The target is the medium/long-chain acyl-CoA thioesterase YigI from bacteria.

Target sequence: MNPPQTLPPYAHLLGCTIERTPDGVPELILPFADDVIGRPGFLHGGAIAGLLEVAAIAMLAHGLEEEGGGRIKPVTVTVDFMRGGRDHTTRAAARIVRLGRRIANVEAIAWQDDRDRPIAAARMTYRISRPEPVLSE

Starting binder sequence: MSYRVTVDYEKINITPEEAEKRAKALLKSFKEKREILSPEELRKLEAKFHKELLQYLIVLIFSGYQ

Here is the predicted structure of the unmutated complex.
């Protein structure tokens, strides 16, 4: 029995869902829909970038849960748009490259038919705000 | 067809409401240009369009995470 999935409100508007491995590692799924089309037969680049960001946030939140949680603030993102998306389901996943005390680096890829041939990739830097210890007298 | 976009979110200082307004206006402008410009001219604008749109989308995404 798995816990309910939680996604940010924009993810629900985008129409994506989340799948998780037994270890809780997230993978985001975006079905093809007309409101994500930028050109005939191609995904809108904004939808692809949004999917990558949601995947990165989900992966970082997953990693932070094992360390007592924290708040995530974006610093930078670089997106490489490698090829146009087709009228297929798009998936995205991320990995934490570095999880420091105050800064995290995350990488994400988006693919359709072949994970080894991504349609886009991104690199993100996030600032993490962690709870302060409570001082007692 | 390949291109790269970089966004520095610490330079973005707009509310989620303003970001949504600007994102909608940008999408409308791009749809109008699709009716006028050639495919090659549109391709030249895509990187700038996606960079600007991504700036607004990230504000909206993170307003939900608070």
């Amino acid at each position: 029995m798995n816990p309910p999935q939680t996604l940010p409100p924009y993810a629900h508007l985008l129409g994506c869902t989340i799948e998780r491995t037994p270890d809780g590692v997230p993978e985001l799924i975006l079905p093809f829909a007309d409101d994500v089309i930028g050109r005939p037969g191609f995904l809108h680049g904004g939808a692809i970038a949004g999917l990558l960001e949601v995947a990165a946030i989900a992966m970082l939140a997953h990693g932070l849960e094992e360390e007592g949680g924290g708040r995530i603030k974006p610093v930078t993102v670089t997106v490489d748009f490698m090829r146009g998306g087709r009228d297929h389901t798009t998936r995205a996943a991320a990995r934490i490259v570095r999880l420091g005390r105050r800064i995290a680096n995350v990488e994400a890829i988006a693919w359709q038919d072949d994970r080894d041939r991504p349609i886009a990739a991104a690199r993100m830097t996030y600032r993490i705000s962690r709870p302060e210890p409570v001082l007692s007298e | 067809m390949s291109y790269r976009v970089t966004v520095d979110y610490e330079k973005i200082n707009i509310t989620p409401e303003e970001a949504e307004k600007r994102a909608k206006a940008l999408l409308k402008s791009f749809k109008e240009k699709r009716e006028i410009l050639s495919p090659e001219e549109l391709r030249k604008l895509e990187a700038k369009f996606h960079k600007e749109l991504l700036q607004y989308l990230i504000v909206l995404i993170f307003s939900g995470y608070q």

All structures and binding changes described here are computational predictions, not laboratory observations.

## Design 1

Would V7I, E46W and I61L be worth keeping in the starting binder, our first template?

Result: No, predicted binding declines, so the template stays. Ile7 adds packing on target Val77, and Leu61 reaches target Pro8, Val54 and Ile57. Trp46 packs around target His44 but gives up a salt bridge to target Arg39, which may outweigh those gains.

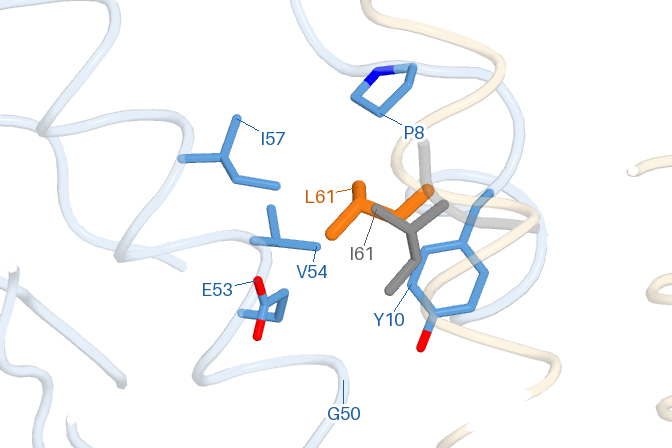
I61L near target Tyr10, Glu53 and Ile57, with the old side chain gray, the new orange and target residues blue. In every panel, a dashed line is a polar contact in that particular model; the text goes by what most predictions agree on, which may be fewer bonds.

## Design 2

Is the V5I variant better, worse or the same as the template?

Result: Better in the model, and it becomes the template. This binder strand position keeps its backbone hydrogen bonding to target Val79 and its packing on Phe81. Isoleucine's extra carbon also packs on Val79, probably filling hydrophobic space while preserving the branched shape that suits strands.

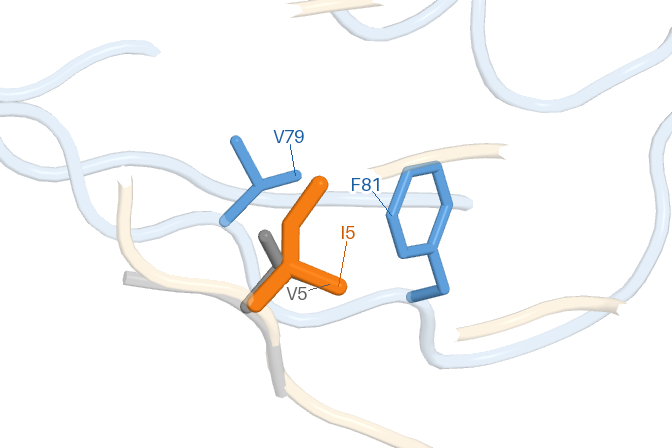
V5I beside target Val79 and Phe81.

## Design 3

Do H50A and L60I make the binder bind better?

Result: Yes, predicted binding goes up, and both are carried forward. In the binder's second helix, Ala50 still meets target Gly45 but loses histidine's contact with Phe81. Ile60 packs on target Tyr10, whereas leucine only grazed Leu13. A small residue may let the helix settle closer, though either replacement could be responsible.

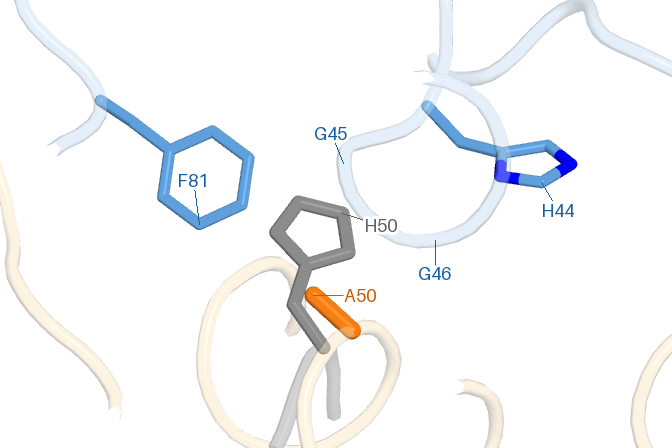
H50A near target Gly45 and Phe81.

## Design 4

Will P39W and I58Y let the binder engage more strongly?

Result: No, far less strongly in the prediction, and both are dropped. Binder Trp39 gains packing on target Arg39. Tyr58 keeps isoleucine's contact with target Pro74 but loses Glu53, suggesting that a ring fits poorly between them.

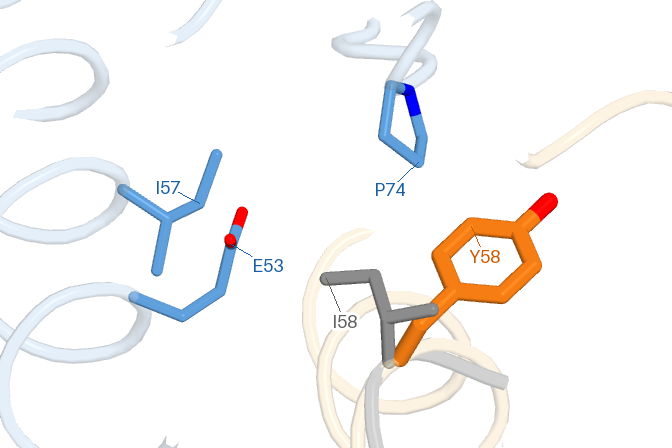
I58Y near target Glu53, Ile57 and Pro74.

## Design 5

If Y3R and E10K were adopted, would they be worth keeping?

Result: No, computed binding declines. Arg3 retains the backbone bond and packing with target Phe81, but lacks an aromatic ring. Lys10 puts a positive charge near target Arg127, where repulsion is a plausible cost.

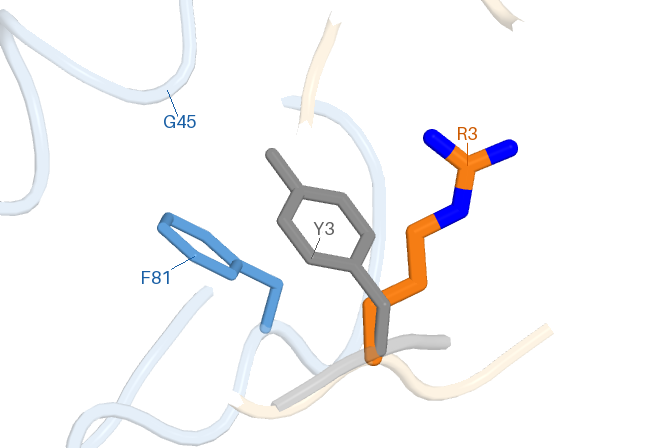
Y3R near target Gly45 and Phe81.

## Design 6

How does the variant with I60V and F62M compare with the template?

Result: Predicted binding is about the same, and neither is kept. Val60 still packs on target Tyr10. Met62 holds target Ile57, Ile72 and Pro74 while losing Lys73 and Tyr126, so the phenylalanine ring appears dispensable.

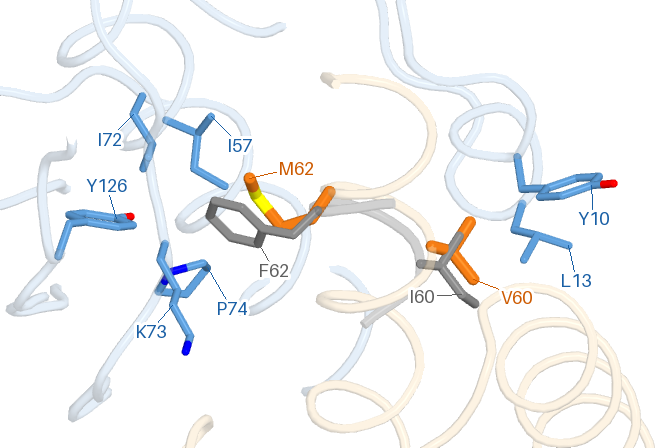
F62M and I60V near target Tyr10, Ile57, Ile72 and Pro74.

## Design 7

Do V7H and I58H improve binding?

Result: No, modelled binding is far worse, so the template stays. His7 keeps its backbone pairing with target Val77 and adds a hydrogen bond to Thr76. His58, like tyrosine before it, retains target Pro74 but loses Glu53. Polar rings may be poor substitutes for compact hydrophobic side chains at these sites.

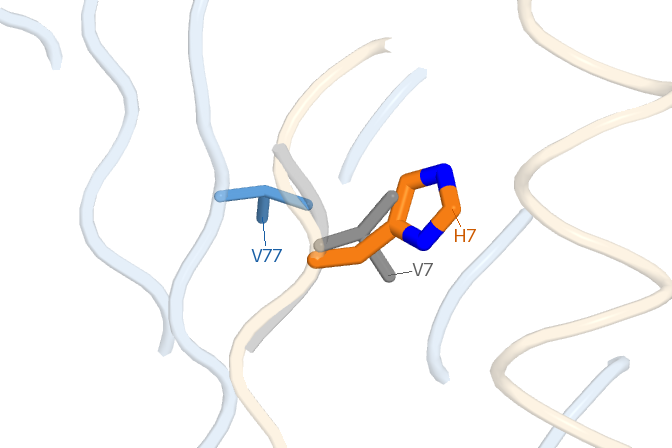
V7H beside target Val77.

## Design 8

Will R43E strengthen the binder's hold?

Result: No, the predicted hold is about as strong, and Arg43 stays. The replacement removes a like-charge pairing between the binder's second helix and target Arg39, but Glu43 hardly reaches that residue and forms no salt bridge.

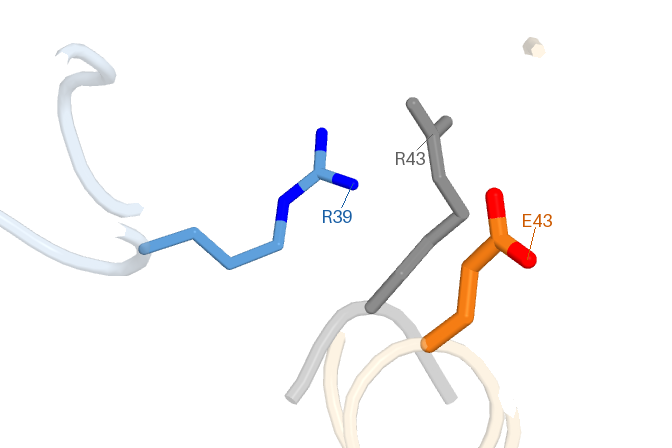
R43E near target Arg39.

## Design 9

Would Y9A, F30Y and P39D be worth adopting?

Result: Yes, predicted binding improves, and all join the template. Ala9, in the loop after the binder's strand, sheds contacts with target Thr76 and Val77 but keeps Pro74 and the backbone bond to Val75. Tyr30, in the first helix, adds target His44 to its Gly38 contact. Binder Asp39 only brushes target Arg39 and Pro40. Their individual contributions are unresolved.

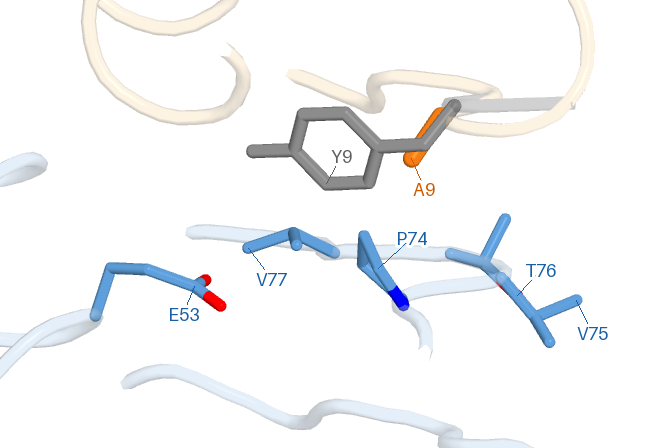
Y9A near target Pro74, Val75, Thr76 and Val77.

## Design 10

Is the variant with L53I and G64P better, worse or the same?

Result: About the same in the model, and neither is retained. Ile53 rests on target Gly46 as leucine did. Pro64 skims target Pro8 where glycine skimmed Tyr10, so neither position gains much packing.

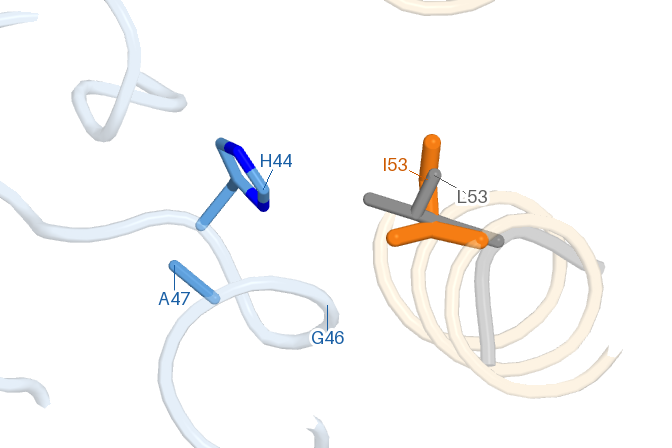
L53I near target His44, Gly46 and Ala47.

## Design 11

Do V7N and A9K make binding stronger?

Result: No, computed binding falls sharply, and both are discarded. Asn7 still pairs with target Val77, but Lys9 loses the backbone bond to Val75, and binder Glu10 loses its salt bridge to target Arg127. Asparagine is a poor strand former, and the pair may loosen this end of the strand.

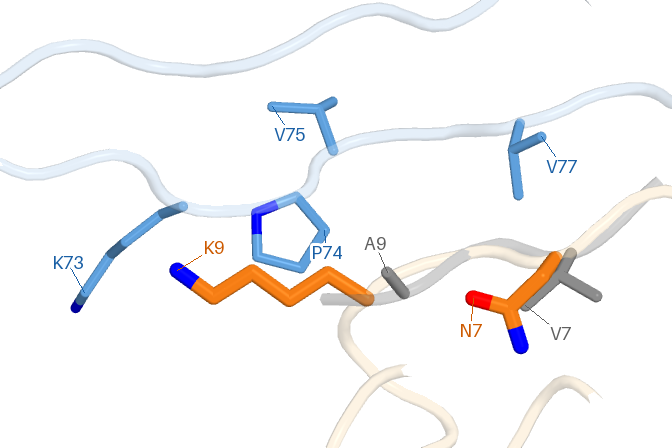
A9K and V7N near target Pro74, Val75 and Val77.

## Design 12

Will K31E let the binder engage more strongly?

Result: No, about as strongly by prediction, and Lys31 stays. Glutamate abandons the first helix's salt bridges to target Asp34 and Asp35. They seem to contribute little, perhaps because water competes for these charges.

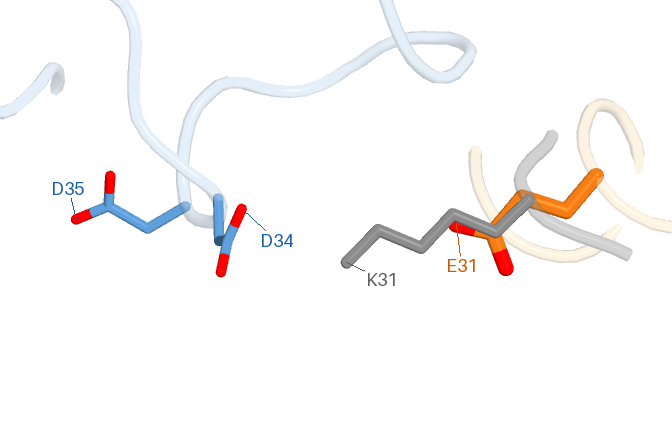
K31E near target Asp34 and Asp35.

## Design 13

If Y65W were adopted, would it be worth keeping?

Result: Not especially; predicted binding barely changes, so Tyr65 remains. Near the binder's end, tryptophan keeps target Ile57 and trades Ala61 and Ile72 for Ala58. The larger ring apparently just shifts across the same hydrophobic patch.

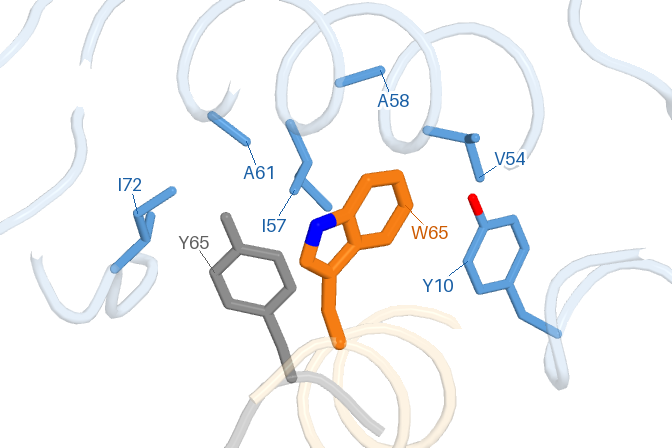
Y65W near target Ile57, Ala58, Ala61 and Ile72.

## Design 14

Where does the variant with S2M, Y30S and A50H stand against the template?

Result: It is predicted to bind worse and is set aside. Met2 adds a backbone bond to target Phe81, while Ser30 swaps ring packing for a hydrogen bond to target His44. His50 bonds to target Gly45 and touches His44 and Gly46, but loses the Phe81 contact that Ala50 makes in this template. The new hydrogen bonds may not repay the lost packing.

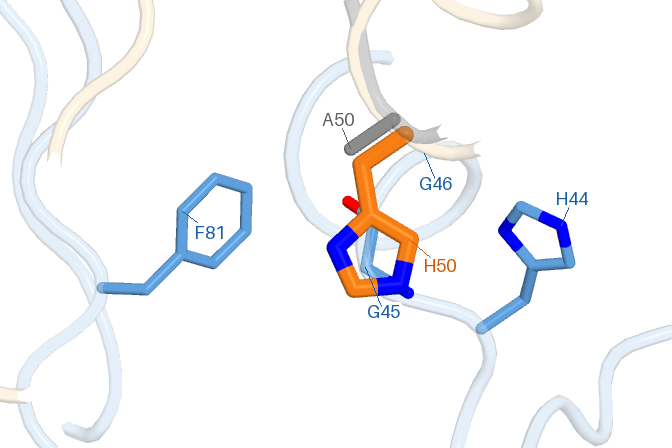
A50H near target His44, Gly45, Gly46 and Phe81.

## Design 15

Do A9Y and Y30F help binding?

Result: No, modelled binding drops, and the template stays. Tyr9 touches the same target Pro74 and Val75 as alanine, while Phe30 loses target His44. Since binder Asp39 is still present, this reversal suggests that Ala9, Tyr30 or both contribute to the gain in design 9.

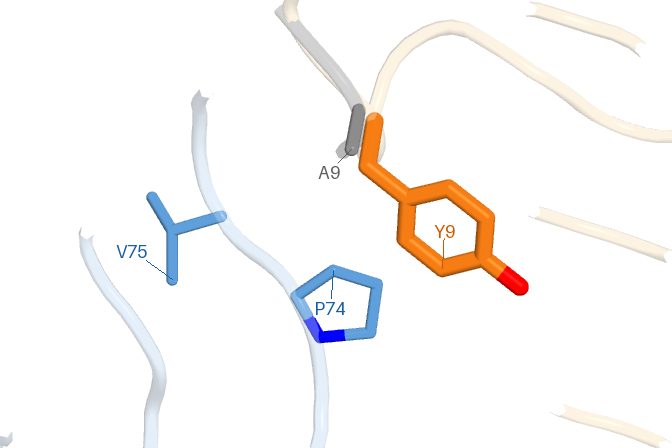
A9Y beside target Pro74 and Val75.

## Design 16

Will Y3F tighten the binder's grip?

Result: No, the predicted grip is about the same, and Tyr3 is retained. Phenylalanine preserves both the backbone bond and the packing with target Phe81, so the hydroxyl appears unnecessary.

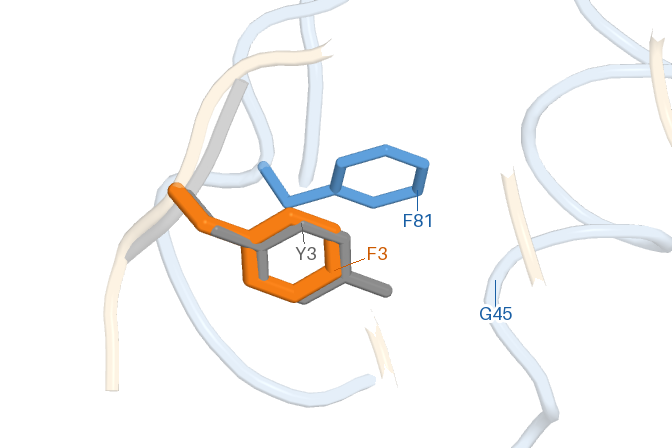
Y3F near target Gly45 and Phe81.

## Design 17

Would L53M and F62N be worth keeping?

Result: Yes, predicted binding improves, and both are kept. Met53 lies on target Gly46 as leucine did. Asn62 retains only target Pro74, giving up Glu53, Ile57, Ile72 and Tyr126. Elsewhere, binder Asp39 forms a salt bridge with target Arg39, and binder Ile58 reaches target Val77. The helix may sit better, but the replaced residues' own contacts do not explain the gain.

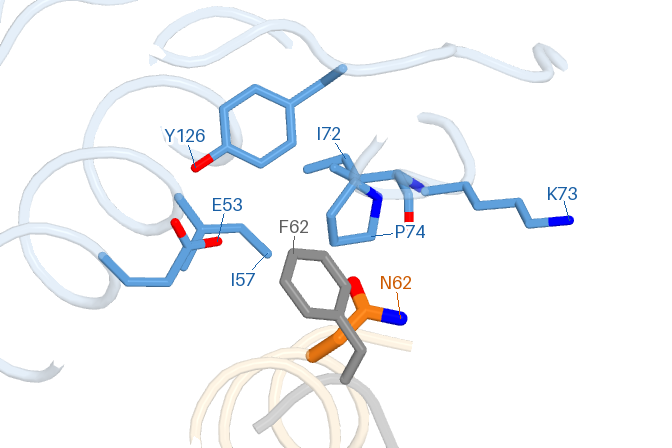
F62N near target Ile57, Ile72, Pro74 and Tyr126.

## What the predictions favor

The best design overall carries V5I, Y9A, F30Y, P39D, H50A, L53M, L60I and F62N, and is predicted to bind far better than the start.

Final binder sequence: MSYRITVDAEKINITPEEAEKRAKALLKSYKEKREILSDEELRKLEAKFAKEMLQYLIVIINSGYQ

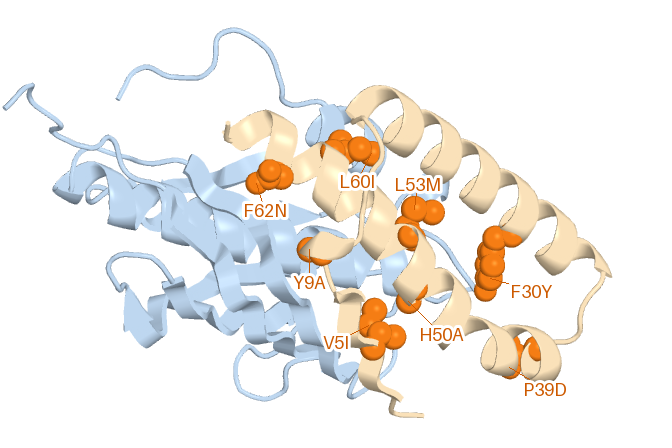
The final complex, with the target pale blue, the binder pale orange and side chains differing from the start as orange spheres.

The predictions favor a binder strand whose positions 3, 5, 7 and 9 pair with the backbone of target Phe81, Val79, Val77 and Val75. Either tyrosine or phenylalanine serves at 3, and isoleucine at 5 is the one gain traced to a single replacement. Valine at 7 and alanine at 9 are supported only by combined changes.

In the binder's helices, the favored combinations place Tyr30 by target Gly38, small Ala50 against Gly45, Met53 on Gly46, branched Ile58 between Glu53 and Pro74, and Ile60 and Ile61 on Tyr10. Position 62 needs no large hydrophobic group. Acidic binder residues at 10, 39 and 46 complement target Arg127 and Arg39, while charge reversals at 31 and 43 make little difference.

The largest predicted losses come in designs with rings at binder position 58 or polar residues at 7. Those are best avoided, as is a positive charge facing target Arg127, although each is tested only alongside another replacement.